How does an antibody grip a surface that is oily in one place and charged just beside it? This site on ESZ91_05785, a UPF0102 protein from Bacillota, mixes hydrophobic side chains with acidic groups and exposed backbone. Covering the oily parts is generally rewarding, but polar groups that lose their water need new partners.

The target sequence is: MRNSPQDLHKKILGEQGERLARKYLVKAGYKIVKTNYRTPAGEADIVAKEGATLVFIEVKTRTGDSYGSGADAVDGQKRRRYVKIAQFYLLREKISDTDVRFDVIEVQNGQIRHIISAFGA

The starting binder is an antibody Fv with a heavy chain (HC) and a light chain (LC): VH: QVQLVQSGAEVKKPGSSVKVSCKASGGDFILKHMHWVRQAPGQGLEYLGYIIPIIGKANYNEKFKGRVTITADKSTSTAYMELSSLRSEDTAVYYCARRSPDSKHHAFDYWGQGTMVTVSS VL: DVVMTQSPLSLPVTLGQPASISCRSSQSLLDSDGDTDLYWFQQRPGQSPRRLIYKVSNRDSGVPDRFSGSGSGTDFTLKISRVEAEDVGVYYCMQYLQNTATFGQGTKLEIK

None of these antibodies has been made or assayed, so every structure and binding effect here is a prediction. Residues are numbered sequentially along each chain, and each step alters the best design so far, called the template.

In the starting model, HC Leu31 lies against target Val100, Phe102 and Ala121, while HC Ile54 and Ile55 cover a target helix bearing Val83, Gln87, Leu90 and Leu91. HC Lys32, His33 and Arg99 gather around target Asp99. Further salt bridges join HC Lys104 to target Glu50 and LC Asp33 to target Lys31.

Is it true, as a colleague might suppose, that HC K32Y+I55M binds more poorly than the starting design? Yes, it is predicted to bind far more poorly. In the template, HC Lys32 rests against target Asp99, and HC Ile55 against target Gln87, Leu90 and Leu91. The variant cannot be placed reliably on the target. Losing a positive charge near an acid may hurt, as may trading a branched side chain for flexible methionine, but this step cannot separate them.

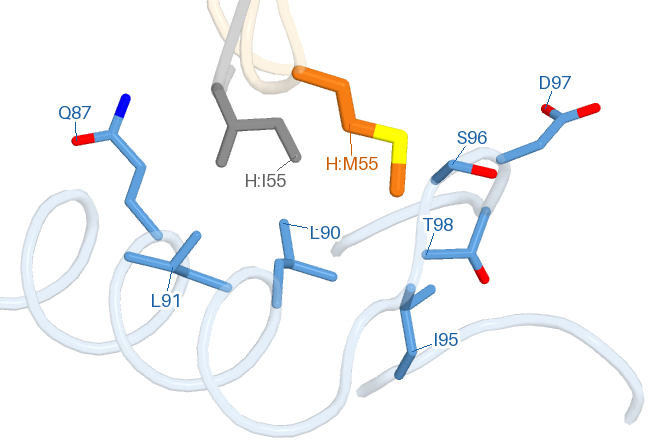
HC I55M is shown near target Gln87, Leu90 and Leu91, with the old side chain gray, the new one orange and target residues blue. In every panel, a dashed line is a polar contact in that particular model; the text follows the consensus of the predictions, so the two can differ.

Does HC H33L+H105Y favor or disfavor binding? It favors binding in the model, and becomes the template. HC Leu33 gives up histidine's hydrogen bond to the backbone of target Thr98, but keeps its own backbone bond to Asp99 and lies along Asp97, Thr98 and Asp99. HC Tyr105 only grazes target Gly51, much as histidine grazed Ala52. The broader packing at HC position 33 is a plausible cause, though neither substitution is tried alone.

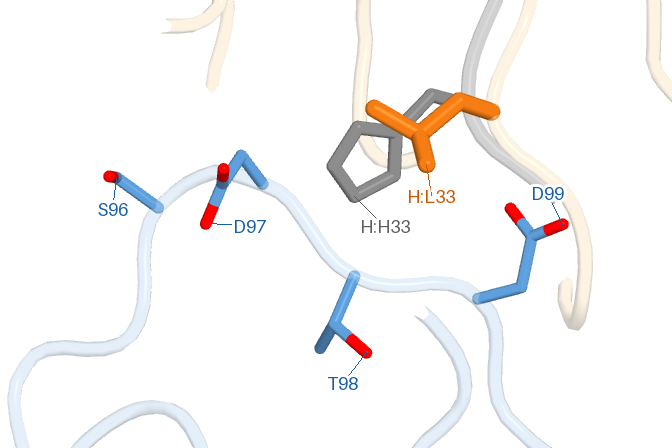
HC H33L is shown beside target Ser96, Asp97, Thr98 and Asp99.

May I ask whether HC L31W+I54H is bad news for binding? Yes, the prediction is very bad news. HC Leu31 pairs its backbone with that of target Val100 and nestles against Phe102, Gly120 and Ala121, while HC Ile54 covers target Val83 and Gln87. No dependable binding arrangement emerges for the variant. Tryptophan may be too bulky for the first spot, or histidine too polar for the second.

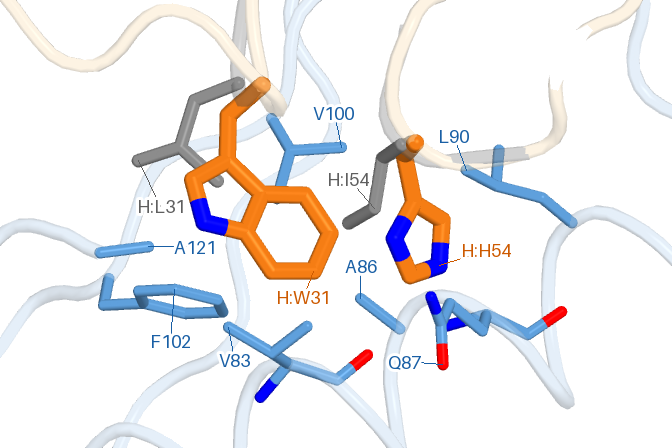
HC L31W+I54H is overlaid on the template's pose, near target Val83, Gln87, Val100 and Phe102.

Does HC I55E+Y105N leave binding intact? No, it severely impairs predicted binding, and the antibody's position becomes uncertain. Glutamate would bring a charge to target Leu90 and Leu91, where HC Ile55 offers a matching hydrocarbon surface. That seems a likelier cost than losing the faint touch of HC Tyr105 on target Gly51, but this is an inference.

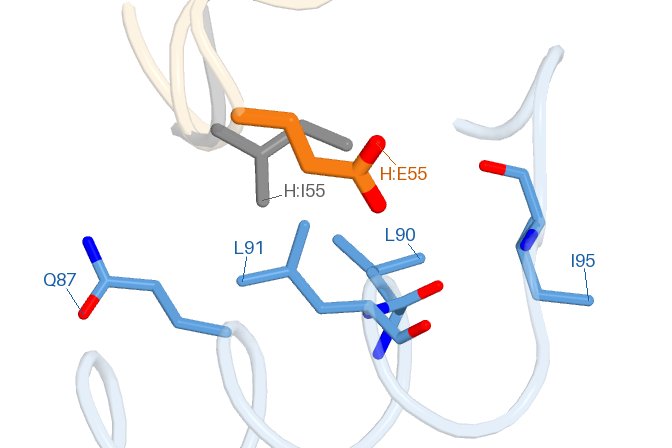
HC I55E is overlaid on the template's pose, beside target Gln87, Leu90, Leu91 and Ile95.

Would a colleague be justified in expecting weaker binding from HC K32Y+I54W? Yes, computed binding is much weaker, with no trustworthy complex to inspect. The template has HC Lys32 against target Asp99 and HC Ile54 against target Val83 and Gln87. Large rings could crowd either place, and tyrosine also removes a charge that complements the aspartate.

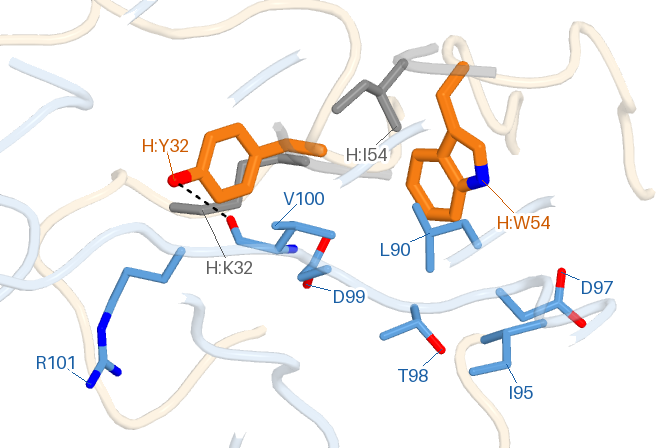
HC K32Y+I54W is shown with target Leu90, Ile95 and the stretch from Asp97 to Arg101.

Does HC K32L on its own help or hinder binding? It greatly hinders predicted binding. Leucine still touches target Asp99, but offers it no charge or side-chain hydrogen bond. Elsewhere, HC Asp28 gains a salt bridge to target Arg79 and HC Lys57 meets target Ser96, while HC Ile30 and Tyr50 lose their packing against target Ala121 and Ser96, respectively. This step isolates HC Lys32 and suggests that its positive charge matters, which also fits the tyrosine variants.

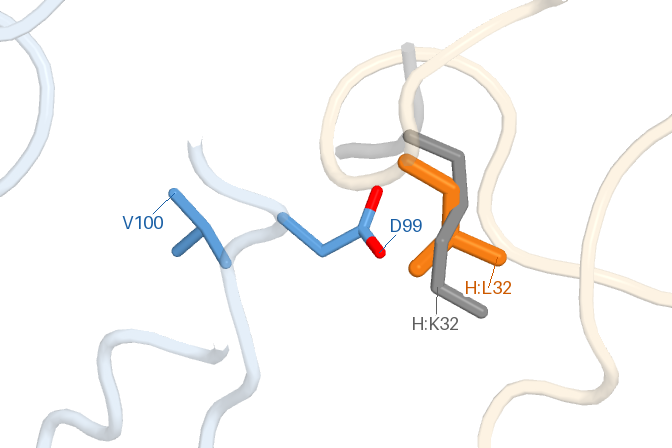
HC K32L is shown next to target Asp99 and Val100.

Is HC K57I+Y105L bad news for the antibody? It is neither good nor bad: modelled binding is about the same, and the template stays. HC Ile57 settles against target Ser96, which lysine only brushed, and HC Ile55 also reaches that serine. HC Leu105 loses tyrosine's light contact with target Gly51. These peripheral positions appear tolerant, unless small gains and losses cancel.

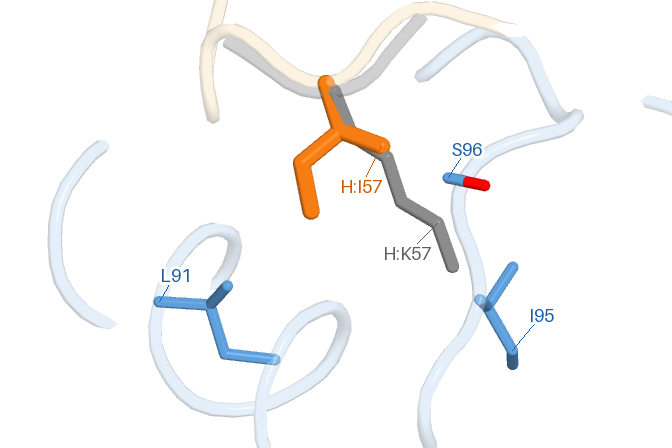
HC K57I is shown near target Leu91, Ile95 and Ser96.

Does binding survive HC I55H+R99F? No, it is predicted to suffer badly, and the model finds no convincing placement. Phenylalanine cannot form the salt bridge that HC Arg99 makes with target Asp99. Histidine, meanwhile, would put a polar ring where HC Ile55 meets the leucines of the target helix. Either change could be responsible.

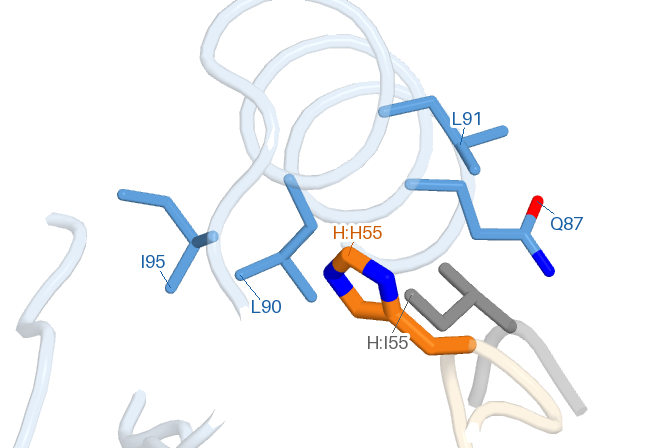
HC I55H is overlaid on the template's pose, with target Gln87, Leu90, Leu91 and Ile95.

Is it true that HC I54T+R99Y binds less well than the template? Yes, far less well by prediction, and the antibody sits differently. HC Thr54 has no lasting contact, whereas isoleucine lay against target Val83 and Gln87. HC Tyr99 meets target Lys27 in place of arginine's partner, Asp99. Shrinking a hydrophobic contact while removing a salt bridge may leave too little to hold the original arrangement.

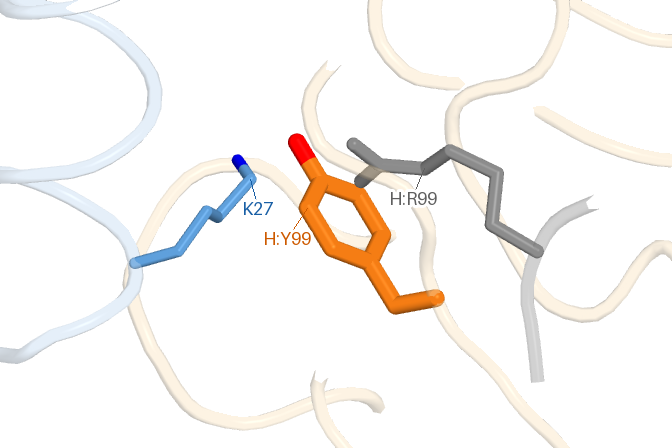
HC R99Y is shown by target Lys27, with the template laid onto the variant's pose.

Does HC K32Y+K104Y work for or against binding? It works strongly against computed binding, leaving no well-defined complex. Both substitutions remove a positive charge beside a target acid: HC Lys32 borders Asp99, and HC Lys104 forms a salt bridge with Glu50. Since replacing HC Lys32 alone can be so costly, this says little about the worth of HC Lys104.

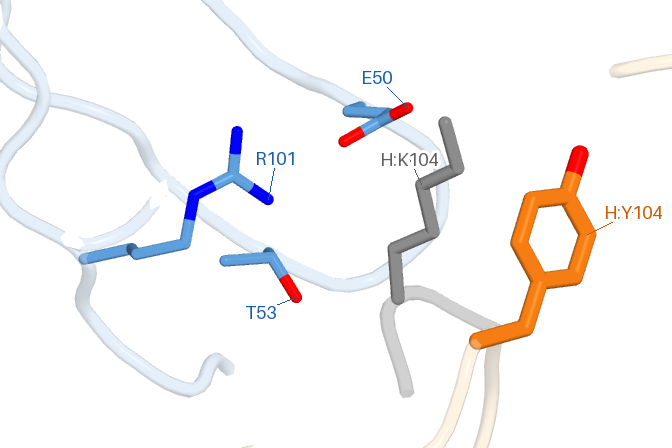
HC K104Y is overlaid on the template's pose, near target Glu50, Thr53 and Arg101.

Might I ask whether HC L31A+R99N spells trouble? Yes, expected binding falls sharply, and the variant's placement is unresolved. Alanine could keep the backbone bond to target Val100, but would cover much less of the patch around Phe102 than HC Leu31 does. Asparagine is shorter than HC Arg99 and has no charge to offer target Asp99. Both losses may contribute.

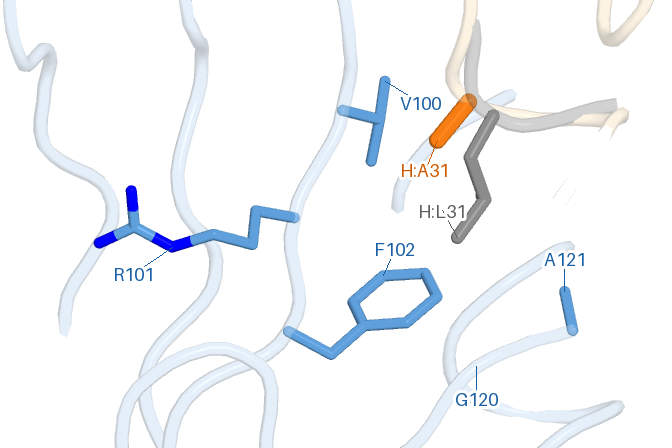
HC L31A is overlaid on the template's pose, among target Val100, Phe102, Gly120 and Ala121.

Does HC A107Y leave binding intact? Yes, and it improves predicted binding, so it joins the template. HC Ala107 has no consistent target contact, and tyrosine just reaches target Ala52. Elsewhere, HC Ile55 and Lys57 close against target Ser96, while HC Tyr50 loses its hydrogen bond to that residue's backbone. The gain belongs to this substitution, yet so light a touch hardly explains it; the ring may subtly reseat the loops.

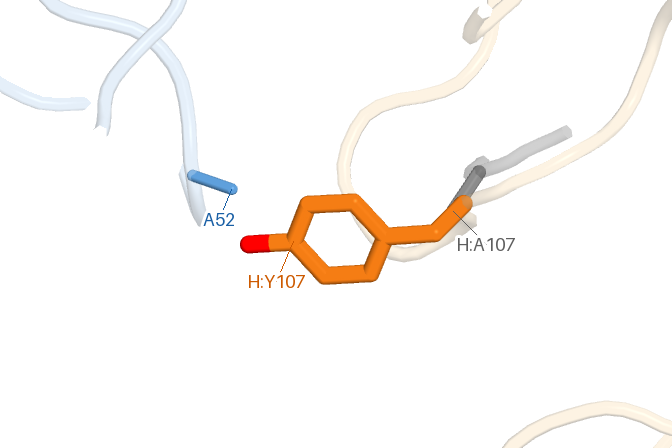
HC A107Y is shown beside target Ala52.

Suppose a colleague thinks HC L31Y+Y107M weakens binding: does the model agree? Yes, it predicts a large loss. HC Tyr31 keeps the backbone bond to target Val100 and adds a hydrogen bond to Arg79, but both it and HC Ile30 lose their packing against target Ala121. HC Met107 makes no lasting contact, and the packing gained at target Ser96 in the previous step disappears. Whichever substitution is more to blame, an added hydrogen bond does not guarantee a better interface.

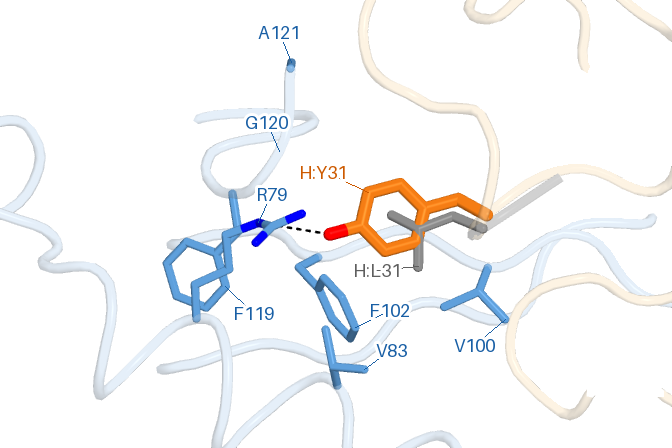
HC L31Y is shown with target Arg79, Val100, Phe102, Gly120 and Ala121.

Does HC L33R+I52L favor or disfavor binding? It favors predicted binding, and both substitutions are carried forward. HC Arg33 gives up leucine's contact with target Asp97, but stays against Thr98, keeps the backbone bond to Asp99 and adds a salt bridge to it. HC Leu52 touches target Ser96 as isoleucine did. HC Lys32 and Tyr50 gain hydrogen bonds to the target backbone at Val100 and Ser96, respectively, although HC Ile30 leaves target Val83 and HC Tyr50 leaves target Asp97. The extra charge pairing is an attractive explanation, but its effect is not isolated.

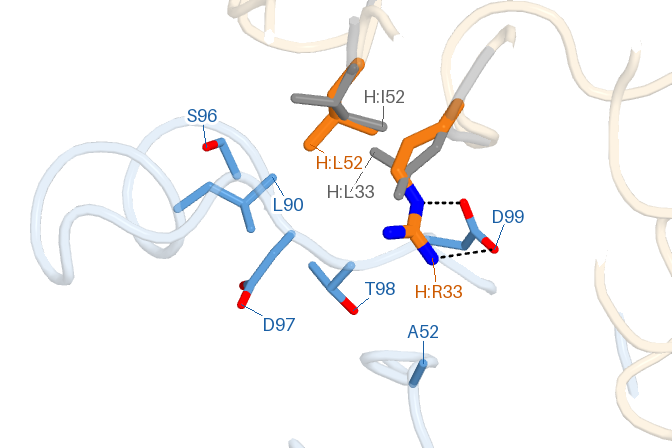
HC L33R+I52L is shown along target Ser96, Asp97, Thr98 and Asp99.

Is HC I55L+Y107L bad news, if you don't mind my asking? No, computed binding is comparable, and the template is kept. HC Leu55 loses isoleucine's contact with target Gln87 but still covers Leu90, Leu91 and Ser96, suggesting that a similar aliphatic side chain can serve here. HC Leu107 no longer brushes target Ala52, so that touch appears dispensable.

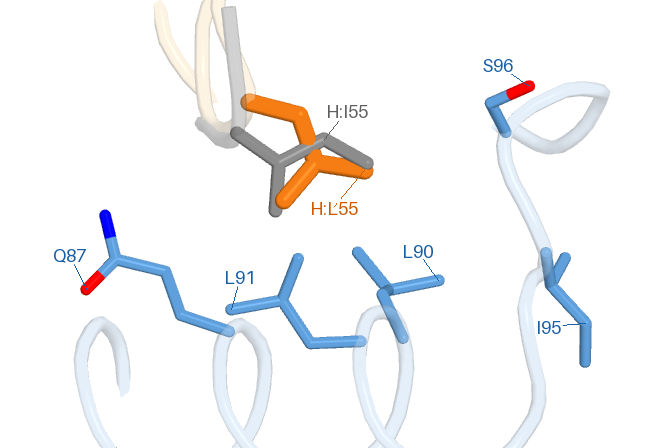
HC I55L is shown against target Gln87, Leu90, Leu91, Ile95 and Ser96.

The best design overall carries HC H33R+I52L+H105Y+A107Y and is predicted to bind far better than the start, with a confidently modelled interface. Its sequence is: VH: QVQLVQSGAEVKKPGSSVKVSCKASGGDFILKRMHWVRQAPGQGLEYLGYILPIIGKANYNEKFKGRVTITADKSTSTAYMELSSLRSEDTAVYYCARRSPDSKYHYFDYWGQGTMVTVSS VL: DVVMTQSPLSLPVTLGQPASISCRSSQSLLDSDGDTDLYWFQQRPGQSPRRLIYKVSNRDSGVPDRFSGSGSGTDFTLKISRVEAEDVGVYYCMQYLQNTATFGQGTKLEIK

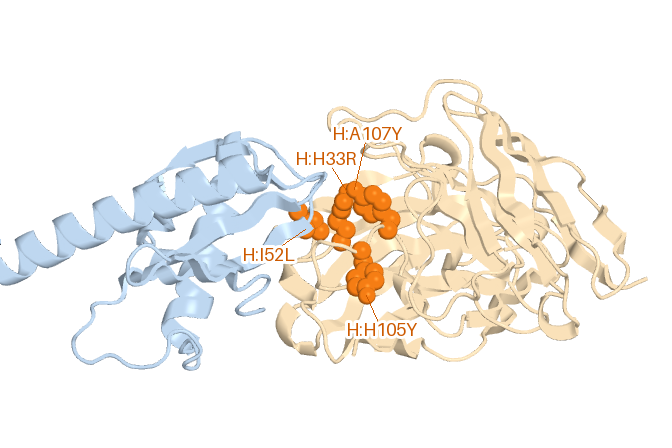
The whole final complex is shown with the target pale blue, the binder pale orange and the side chains that differ from the start as orange spheres.

What, then, does this target want? The predictions favor positive side chains around target Asp99: lysine at HC 32 and arginine at HC 33 and 99. The evidence is cleanest for HC Lys32, since the others change only in pairs. They also favor medium-sized aliphatic side chains on the oily patches, with leucine at HC 31 beside target Val100 and Phe102, isoleucine at HC 54, and isoleucine or leucine at HC 55 against the helix. Hydrogen bonds to the target backbone at Val100 and Ser96 complete this core, and LC Asn99 adds contact with target Asp97.

There seems to be more freedom at HC 57, 105 and 107, with tyrosine preferred to alanine at the last of these. The predictions argue against removing positive charge near target Asp99 and, on the evidence of paired substitutions, against putting aromatic, polar or much smaller side chains at HC 31, 54 and 55.